Scientist: The target is a bacterial DUF433 domain-containing protein: MKVRKRTELGQYIVADPDICHGQLTFKGTRIMVKSVLYYVAKDKDWDWIAQEYDGSVKREAIAEAVALANDALLEKMGEQRRAA

The starting antibody Fv, with its heavy (HC) and light (LC) chains each numbered sequentially, is: VH: DVQLQESGPSLVKPSQTLSLTCSVTGDSITSGFWSWIRKFPGNRLEYMGFVSYNGSTNYNPSLKSRISITRDTSKNQYYLDLNSVTTEDTATYYCANLQRSYWGQGTLVTVSA VL: DIVLTQSPATLSVTPGNSVSLSCRASQSIFERLHWYQQKSHESPRLLIKYASTLMSGIPSRFSGSGSGTDFTLSINSVETEDFGMYFCQQRLEDPYTFGGGTKLEIK

The two are predicted to dock like this:
């Protein structure tokens, strides 16, 4: 996602043009959401992920990342049906 | 104030087991990841492995036939055992928690006949 | 294994000048690249985590940039205490790996 100004996508996730070239990161950090989702896809449990980031990414932040990914998939499917 | 301190022999003979202890004060080894890292002559660093907050381990595949990392939570210590050492295992050994930026001072272990 | 290639191997600089140190990963490691300084007879000291987050207590003349495969550590106006070894480390995939290091020395 390319953004020209800071955009908050939820309680924990932000896209800030001054951080990681506007990629999705966790608020107050330079940790990319995609690295956390990578670990979720690698079957790392959420306690492992929280420990790996030493509290900078809470379990609730992981949950928000997954929910946003799901919402994006569902919205894309809804747009395809409405356009048809 | 968190301190990690390595202890163990400074000289080990080839084919023996290198055994080191990391004593941790100021933080509990029941949280986080507790690693061993070594630095060879010539300034090459090698990550050896960790024991984690729940006792699970992860080892560098290059060492996995020879390495064991264990812990004793009642003493707040964790351990390195490296079997069948050769002179190529001569290095400075560090215990560390990489995520929390804790490092021991390092201990030189020489493998020599 | 993810290979980290650091260049140059040795960098000679006059104090007061600025330098950049390179670390290149053999595959994308996102932002999961960390920079350490190690002086003789000392343990490594973490300077920068996650490619660009400056650790508390590290002078602001240090900065990090990059993501994916190409990463840079920059030191503005090098001071005499900055001479020593610099290592990058990836912590995306097992085994975690370090670069071969860059020696920063006085010109």
């Amino acid at each position: 996602m390319k953004v020209r100004k800071r955009t908050e996508l939820g309680q924990y996730i932000v896209a800030d043009p001054d951080i990681c070239h506007g990629q999705l990161t966790f608020k107050g950090t330079r940790i990319m959401v995609k690295s956390v989702l990578y670990y979720v896809a690698k079957d790392k449990d959420w306690d492992w992920i929280a420990q790996e980031y030493d509290g900078s990414v809470k379990r609730e932040a992981i949950a928000e990342a997954v929910a946003l990914a799901n919402d994006a998939l569902l919205e894309k499917m809804g747009e395809q049906r409405r356009a048809a | 104030d968190v301190q990690l301190q390595e202890s163990g022999p400074s000289l080990v003979k080839p084919s023996q087991t290198l055994s080191l202890t990391c004593s941790v004060t100021g933080d509990s080894i029941t949280s986080g990841f507790w690693s061993w890292i070594r630095k060879f002559p010539g300034n090459r660093l090698e990550y050896m492995g960790f024991v984690s907050y729940n006792g699970s381990t992860n080892y560098n595949p290059s060492l996995k036939s020879r390495i064991s990392i264990t812990r004793d939570t009642s003493k707040n210590q964790y351990y390195l055992d490296l079997n069948s050492v050769t002179t190529e295992d001569t290095a400075t050994y560090y215990c560390a928690n990489l995520q929390r930026s804790y490092w021991g001072q390092g201990t030189l272990v020489t493998v020599s006949a | 294994d993810i290979v980290l290639t650091q260049s140059p191997a040795t960098l000679s600089v006059t104090p007061g000048n600025s330098v950049s140190l390179s670390c290149r990963a053999s595959q994308s490691i996102f932002e999961r690249l960390h920079w350490y300084q190690q002086k003789s007879h000392e343990s490594p000291r973490l300077l920068i985590k996650y490619a660009s987050t400056l650790m508390s207590g590290i002078p602001s003349r240090f900065s990090g940039s990059g993501s994916g495969t190409d990463f840079t550590l920059s030191i503005n106006s090098v001071e005499t205490e900055d001479f020593g070894m610099y290592f990058c480390q990836q912590r995306l995939e097992d085994p975690y790996t370090f670069g071969g290091g860059t020696k920063l020395e006085i010109k």

Colleague: Every structure and outcome here comes from computation, not from measurement.

Scientist: What happens with Y to S at HC position 53 plus S to Q at LC position 52?

Colleague: HC Y53, in CDR-H2, rests against target W48 and Q51 and hydrogen-bonds to the W48 backbone. LC S52, in CDR-L2, hydrogen-bonds to target R30. The pair is predicted to be deleterious. The complex cannot be modelled reliably, so the new contacts are unknown and neither replacement can be singled out.

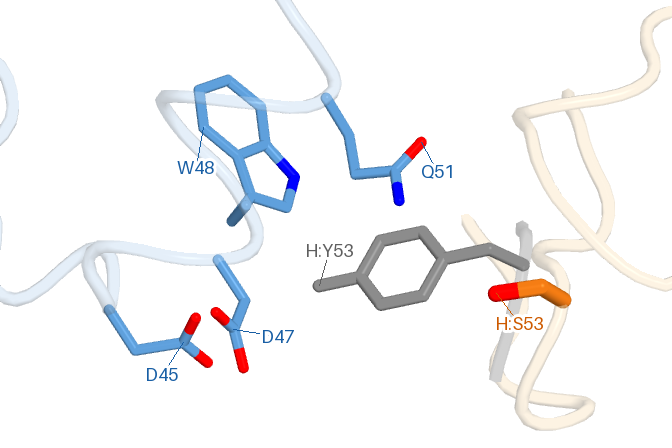
Y to S at HC position 53, overlaid on the earlier pose near target D45, D47, W48 and Q51, with the old side chain gray, the new orange and target residues blue. The close-ups each come from a single predicted structure, whose polar contacts are dashed; only those that persist from model to model count as bonds in the text.

Scientist: And Y to L at HC position 53 alone?

Colleague: That removes the same ring from W48 and Q51. The modelled interface improves, making this the running best. L53 sits against target D47 and the pose shifts: HC S31 takes over a backbone hydrogen bond to Q51 from HC G32, and HC Q99 gains one to the W48 backbone. The smaller side chain may let the antibody settle more favorably.

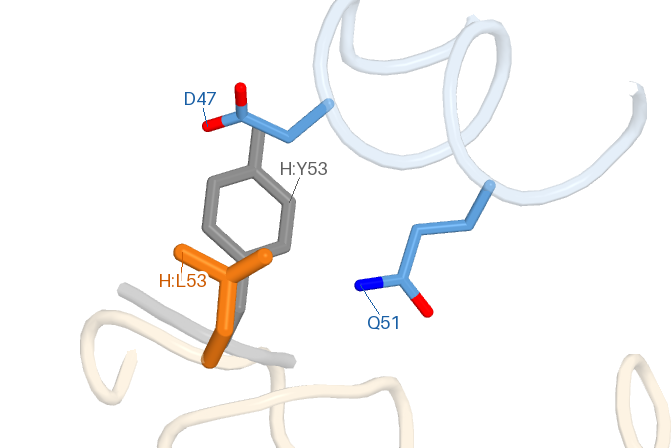
Y to L at HC position 53 near target D47 and Q51, with the old binder overlaid on the new pose.

Scientist: What about G to R at HC position 32 with Y to F at LC position 50?

Colleague: HC G32, in CDR-H1, now only grazes target Q51. LC Y50, in CDR-L2, hydrogen-bonds to target Y39 and E52. The predicted effect is positive, and both replacements carry forward. HC R32 still just grazes Q51, while LC F50 lies against target E52 and Y53. LC K49 gains a salt bridge to target D54, and LC R91 reaches W48. This design alone cannot apportion the credit.

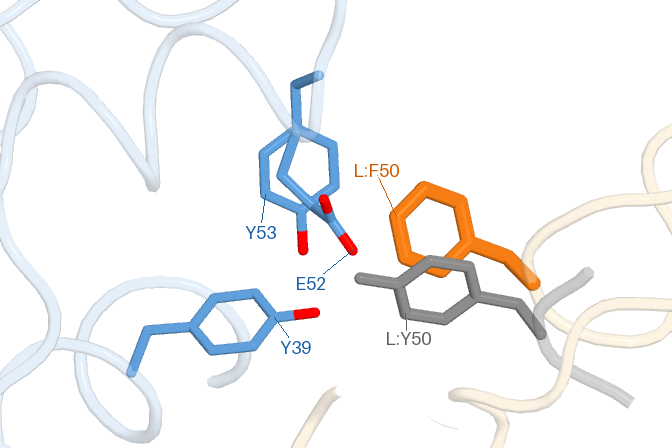
Y to F at LC position 50, with target Y39, E52 and Y53.

Scientist: How does S to K at HC position 31 fare?

Colleague: This CDR-H1 serine hydrogen-bonds to target Q51 through its own backbone. The replacement is predicted to be neutral, so serine stays. Lysine keeps the bond, presumably because it needs no particular side chain.

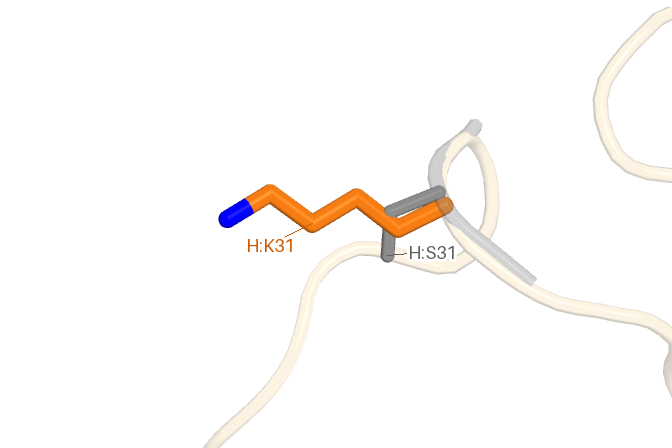
S to K at HC position 31, with no target residue near enough to draw.

Scientist: Suppose we combine L to H at HC position 53 with Q to I at HC position 99?

Colleague: L53 touches target D47. Q99, in CDR-H3, nestles against target W48, Q51 and E52, hydrogen-bonding to E52 and the W48 backbone. The modelled interface deteriorates sharply. Histidine adds a hydrogen bond to D47, but isoleucine, despite keeping its neighbors, cannot make glutamine's bonds. Stranded polar partners could explain the loss, though histidine may contribute too.

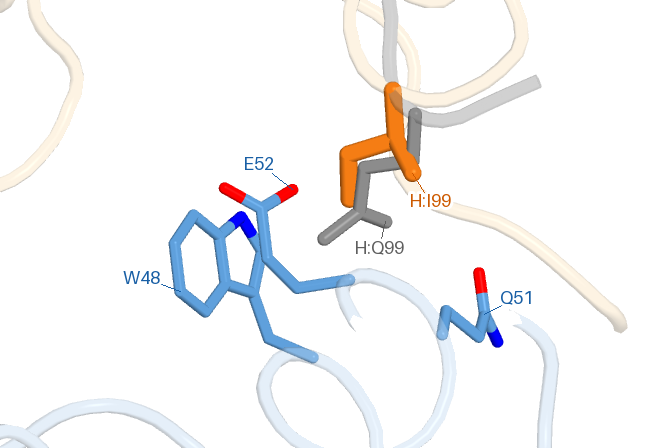
Q to I at HC position 99, with target W48, Q51 and E52.

Scientist: What does R to M at LC position 32 do?

Colleague: This CDR-L1 arginine lies against target S35 and Y39, hydrogen-bonding to Y39 and the S35 backbone. The replacement is predicted to be advantageous and joins the running best. Methionine gives up those bonds but touches S35, Y38 and Y39. LC E31 gains a hydrogen bond to S35, and LC L92 meets target K42. A flexible, nonpolar side chain probably suits this tyrosine-rich helix face better than a charged one.

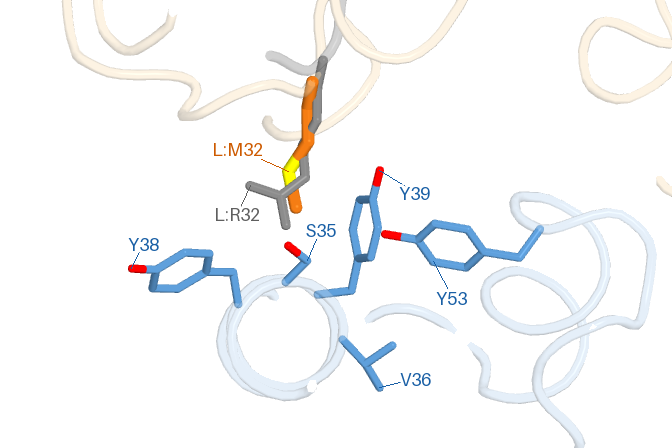
R to M at LC position 32, with target S35, V36, Y38, Y39 and Y53.

Scientist: And S to R at HC position 31?

Colleague: Serine again offers its backbone bond to target Q51. The predicted effect is negligible, and serine remains. Arginine, like lysine, preserves that bond and finds no additional partner.

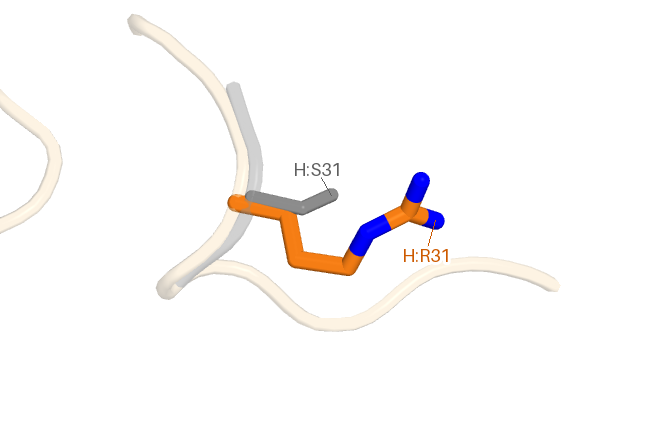
S to R at HC position 31, with no target residue within drawing range.

Scientist: What about F to Y at LC position 50?

Colleague: The phenylalanine rests on target E52 and Y53. Restoring the hydroxyl is predicted to impair binding, so F50 stays. Tyrosine keeps both contacts and even adds a hydrogen bond to E52. That bond may not repay the cost of taking the hydroxyl out of water. This comparison isolates a preference for phenylalanine, at least in the running best.

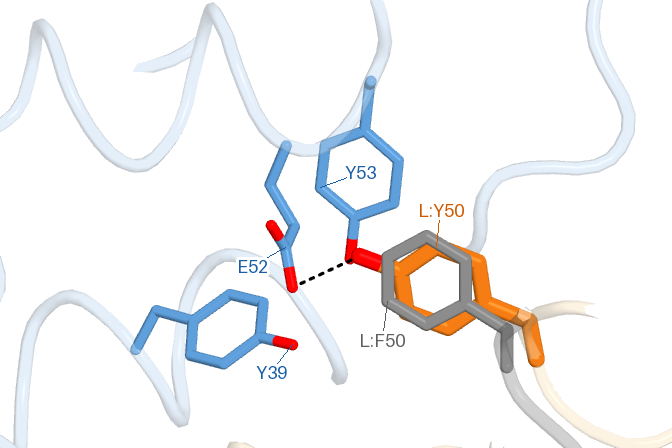
F to Y at LC position 50, with target Y39, E52 and Y53.

Scientist: How about D to N at LC position 94?

Colleague: D94, in CDR-L3, forms a salt bridge with target K44. The replacement is predicted to be tolerated, without displacing the running best. Asparagine hardly reaches K44, but LC Y96 hydrogen-bonds to that lysine instead of target W48. This may offset the lost bridge and some other lost loop contacts.

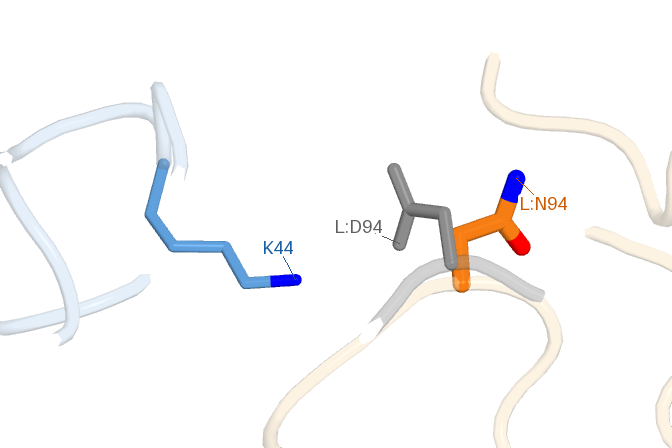
D to N at LC position 94, with target K44.

Scientist: And F to L at LC position 30?

Colleague: This CDR-L1 ring leans on target Y38. The modelled interface is about as good, and F30 stays. Leucine also touches Y38, although LC M32 no longer does. Nonpolar bulk seems sufficient here, aromatic or not.

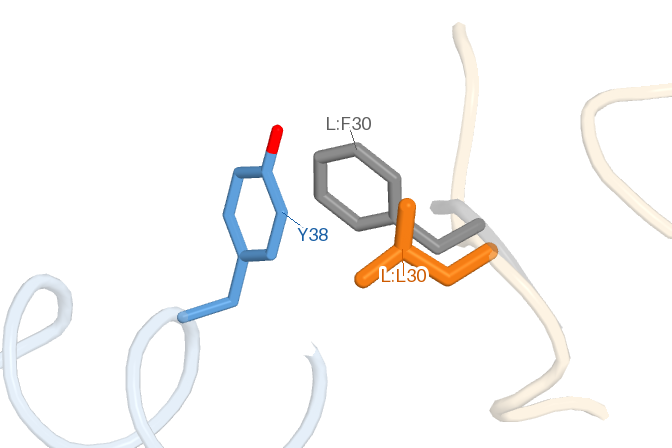
F to L at LC position 30, with target Y38.

Scientist: What follows from F to I at HC position 33?

Colleague: F33, in CDR-H1, spans target D45, D47, W48 and Q51. The predicted effect is negative. Isoleucine reaches only W48 and Q51, and HC Q99 loses its hold on W48. A compact, branched side chain probably cannot substitute for the broad ring.

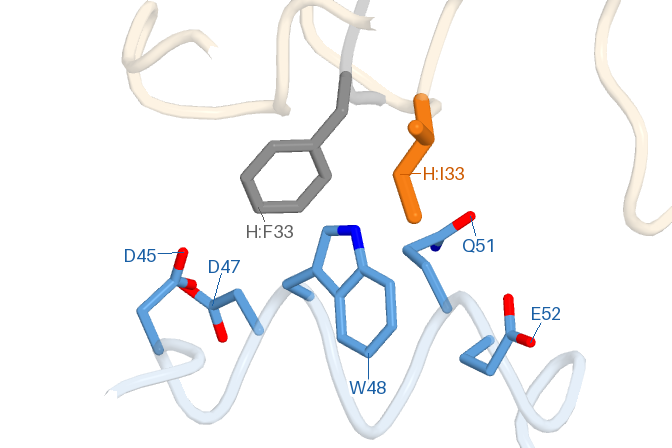
F to I at HC position 33, with target D45, D47, W48, Q51 and E52.

Scientist: What about L to R at HC position 53 together with Q to L at HC position 99?

Colleague: L53 contacts target D47, and Q99 supplies its bonds to target E52 and the W48 backbone. The combination is predicted to be damaging. Arginine forms a salt bridge with D47, but L99 merely touches E52, and HC S31 loses its bond to Q51. Both designs lacking Q99 suggest that its amide matters, but both also alter position 53, so the cause remains uncertain.

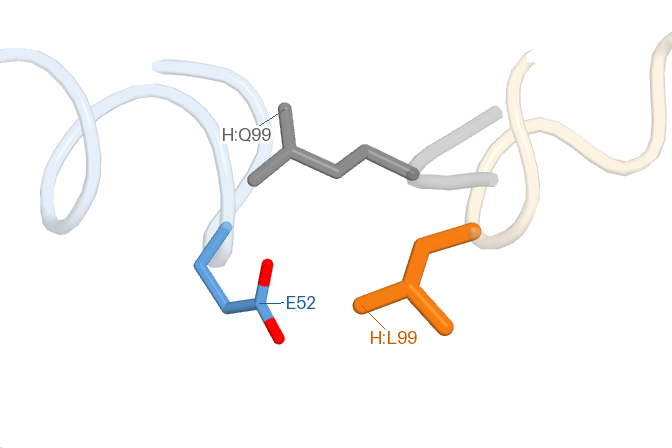
Q to L at HC position 99 near target E52, with the old binder overlaid on the new pose.

Scientist: And E to D at LC position 93?

Colleague: This CDR-L3 glutamate lies along target K42 and pairs with its charge. The replacement is predicted to be neutral, leaving E93 in place. The shorter aspartate makes less contact but keeps the salt bridge, so length appears unimportant.

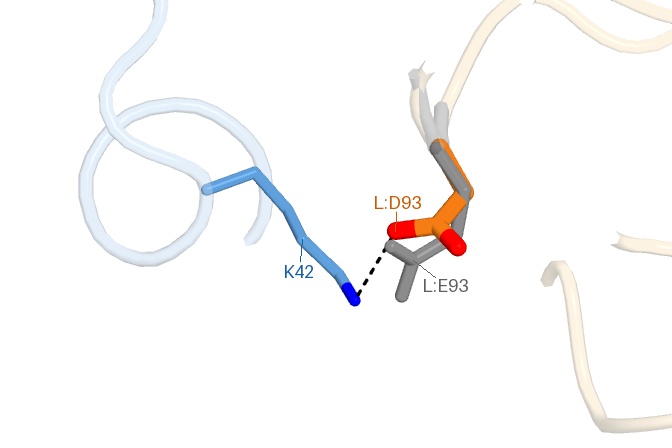
E to D at LC position 93, with target K42.

Scientist: How does R to Y at HC position 32 compare?

Colleague: The arginine only brushes target Q51. No appreciable change is predicted, and R32 stays. Tyrosine is just as peripheral, which may explain the tolerance. HC R100 loses its salt bridge to target D54 at no evident net cost.

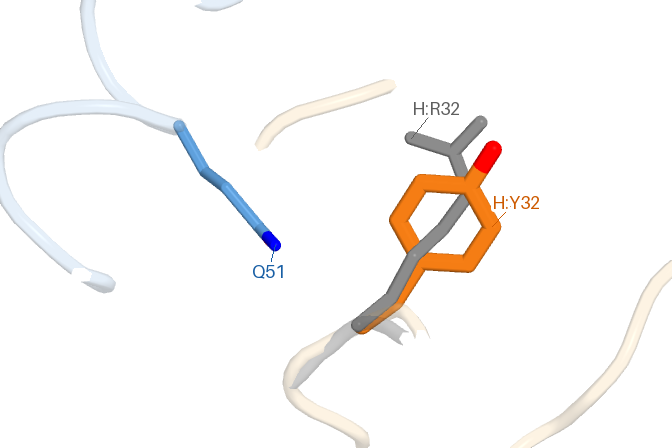
R to Y at HC position 32, with target Q51.

Scientist: What happens with L to E at LC position 92?

Colleague: L92, in CDR-L3, sits against target Y39 and K42, and its backbone hydrogen-bonds to K44. The modelled interface deteriorates. Glutamate gains a hydrogen bond to Y38 and a salt bridge to K42, but leaves Y39, and the backbone bonds from LC positions 91 and 92 to K44 disappear. The new polar contacts probably cannot make up for leucine's nonpolar fit.

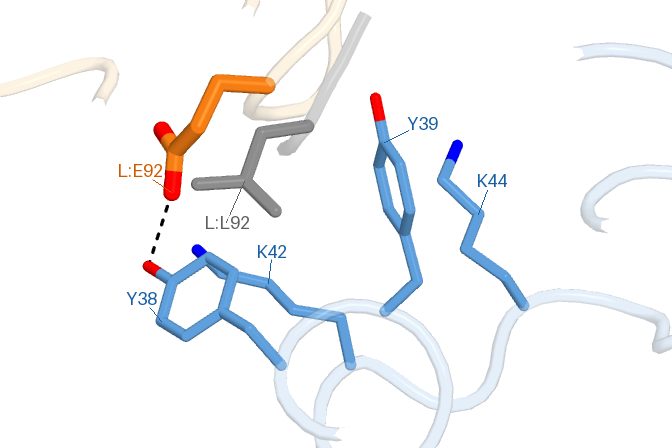
L to E at LC position 92, with target Y38, Y39, K42 and K44.

Scientist: And F to K at HC position 33?

Colleague: That takes away the ring covering target D45, D47, W48 and Q51. It is predicted to be strongly deleterious. Lysine bridges to target E52 and hydrogen-bonds to the W48 backbone, but abandons D45 and D47, while HC Q99 loses W48. As with isoleucine, the ring's breadth seems to be missed, and burying a charge may add to the cost.

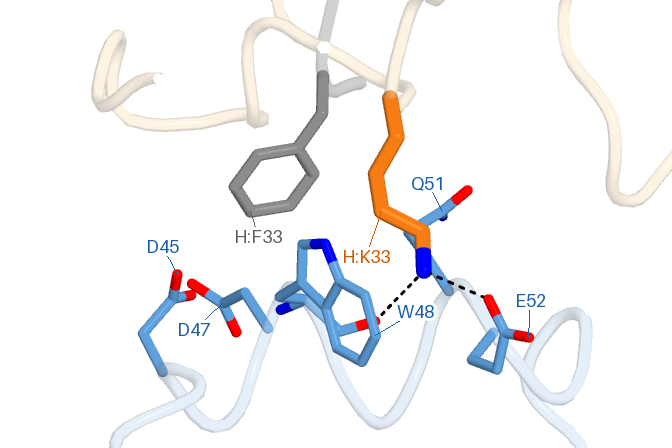
F to K at HC position 33, with target D45, D47, W48, Q51 and E52.

Scientist: Which design is best overall?

Colleague: The one carrying HC R32, HC L53, LC M32 and LC F50. Its interface is confidently modelled and predicted to be much better than the starting one: VH: DVQLQESGPSLVKPSQTLSLTCSVTGDSITSRFWSWIRKFPGNRLEYMGFVSLNGSTNYNPSLKSRISITRDTSKNQYYLDLNSVTTEDTATYYCANLQRSYWGQGTLVTVSA VL: DIVLTQSPATLSVTPGNSVSLSCRASQSIFEMLHWYQQKSHESPRLLIKFASTLMSGIPSRFSGSGSGTDFTLSINSVETEDFGMYFCQQRLEDPYTFGGGTKLEIK

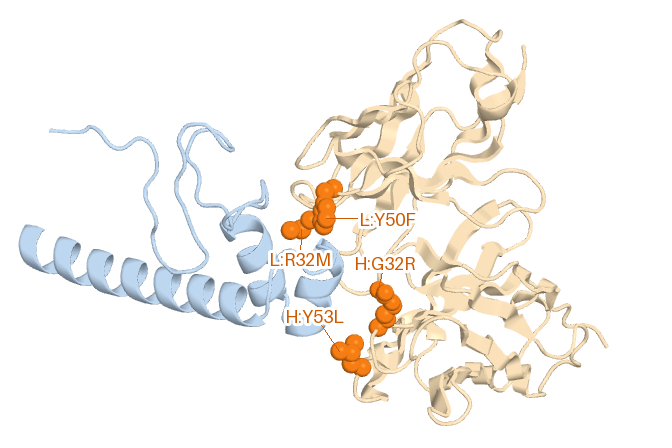
The whole final complex, with the target pale blue, the binder pale orange and side chains differing from the start as orange spheres.

Scientist: So what does this target want from a binder?

Colleague: Around the target helix carrying D47, W48, Q51 and E52, the predictions favor a broad aromatic ring at HC 33, leucine over tyrosine at HC 53 and, less certainly, a hydrogen-bonding glutamine at HC 99. They favor nonpolar LC side chains against the target's tyrosines: methionine at 32 on Y38 and Y39, leucine at 92 on Y39, and phenylalanine at 50 beside Y53.

HC 31 and 32 and LC 30, 93 and 94 tolerate the alternatives tried. The predictions argue against shrinking HC 33, putting a charge there or at LC 92, and adding a hydroxyl at LC 50. On this surface, an extra hydrogen bond or salt bridge is not expected to repay the loss of a good nonpolar fit.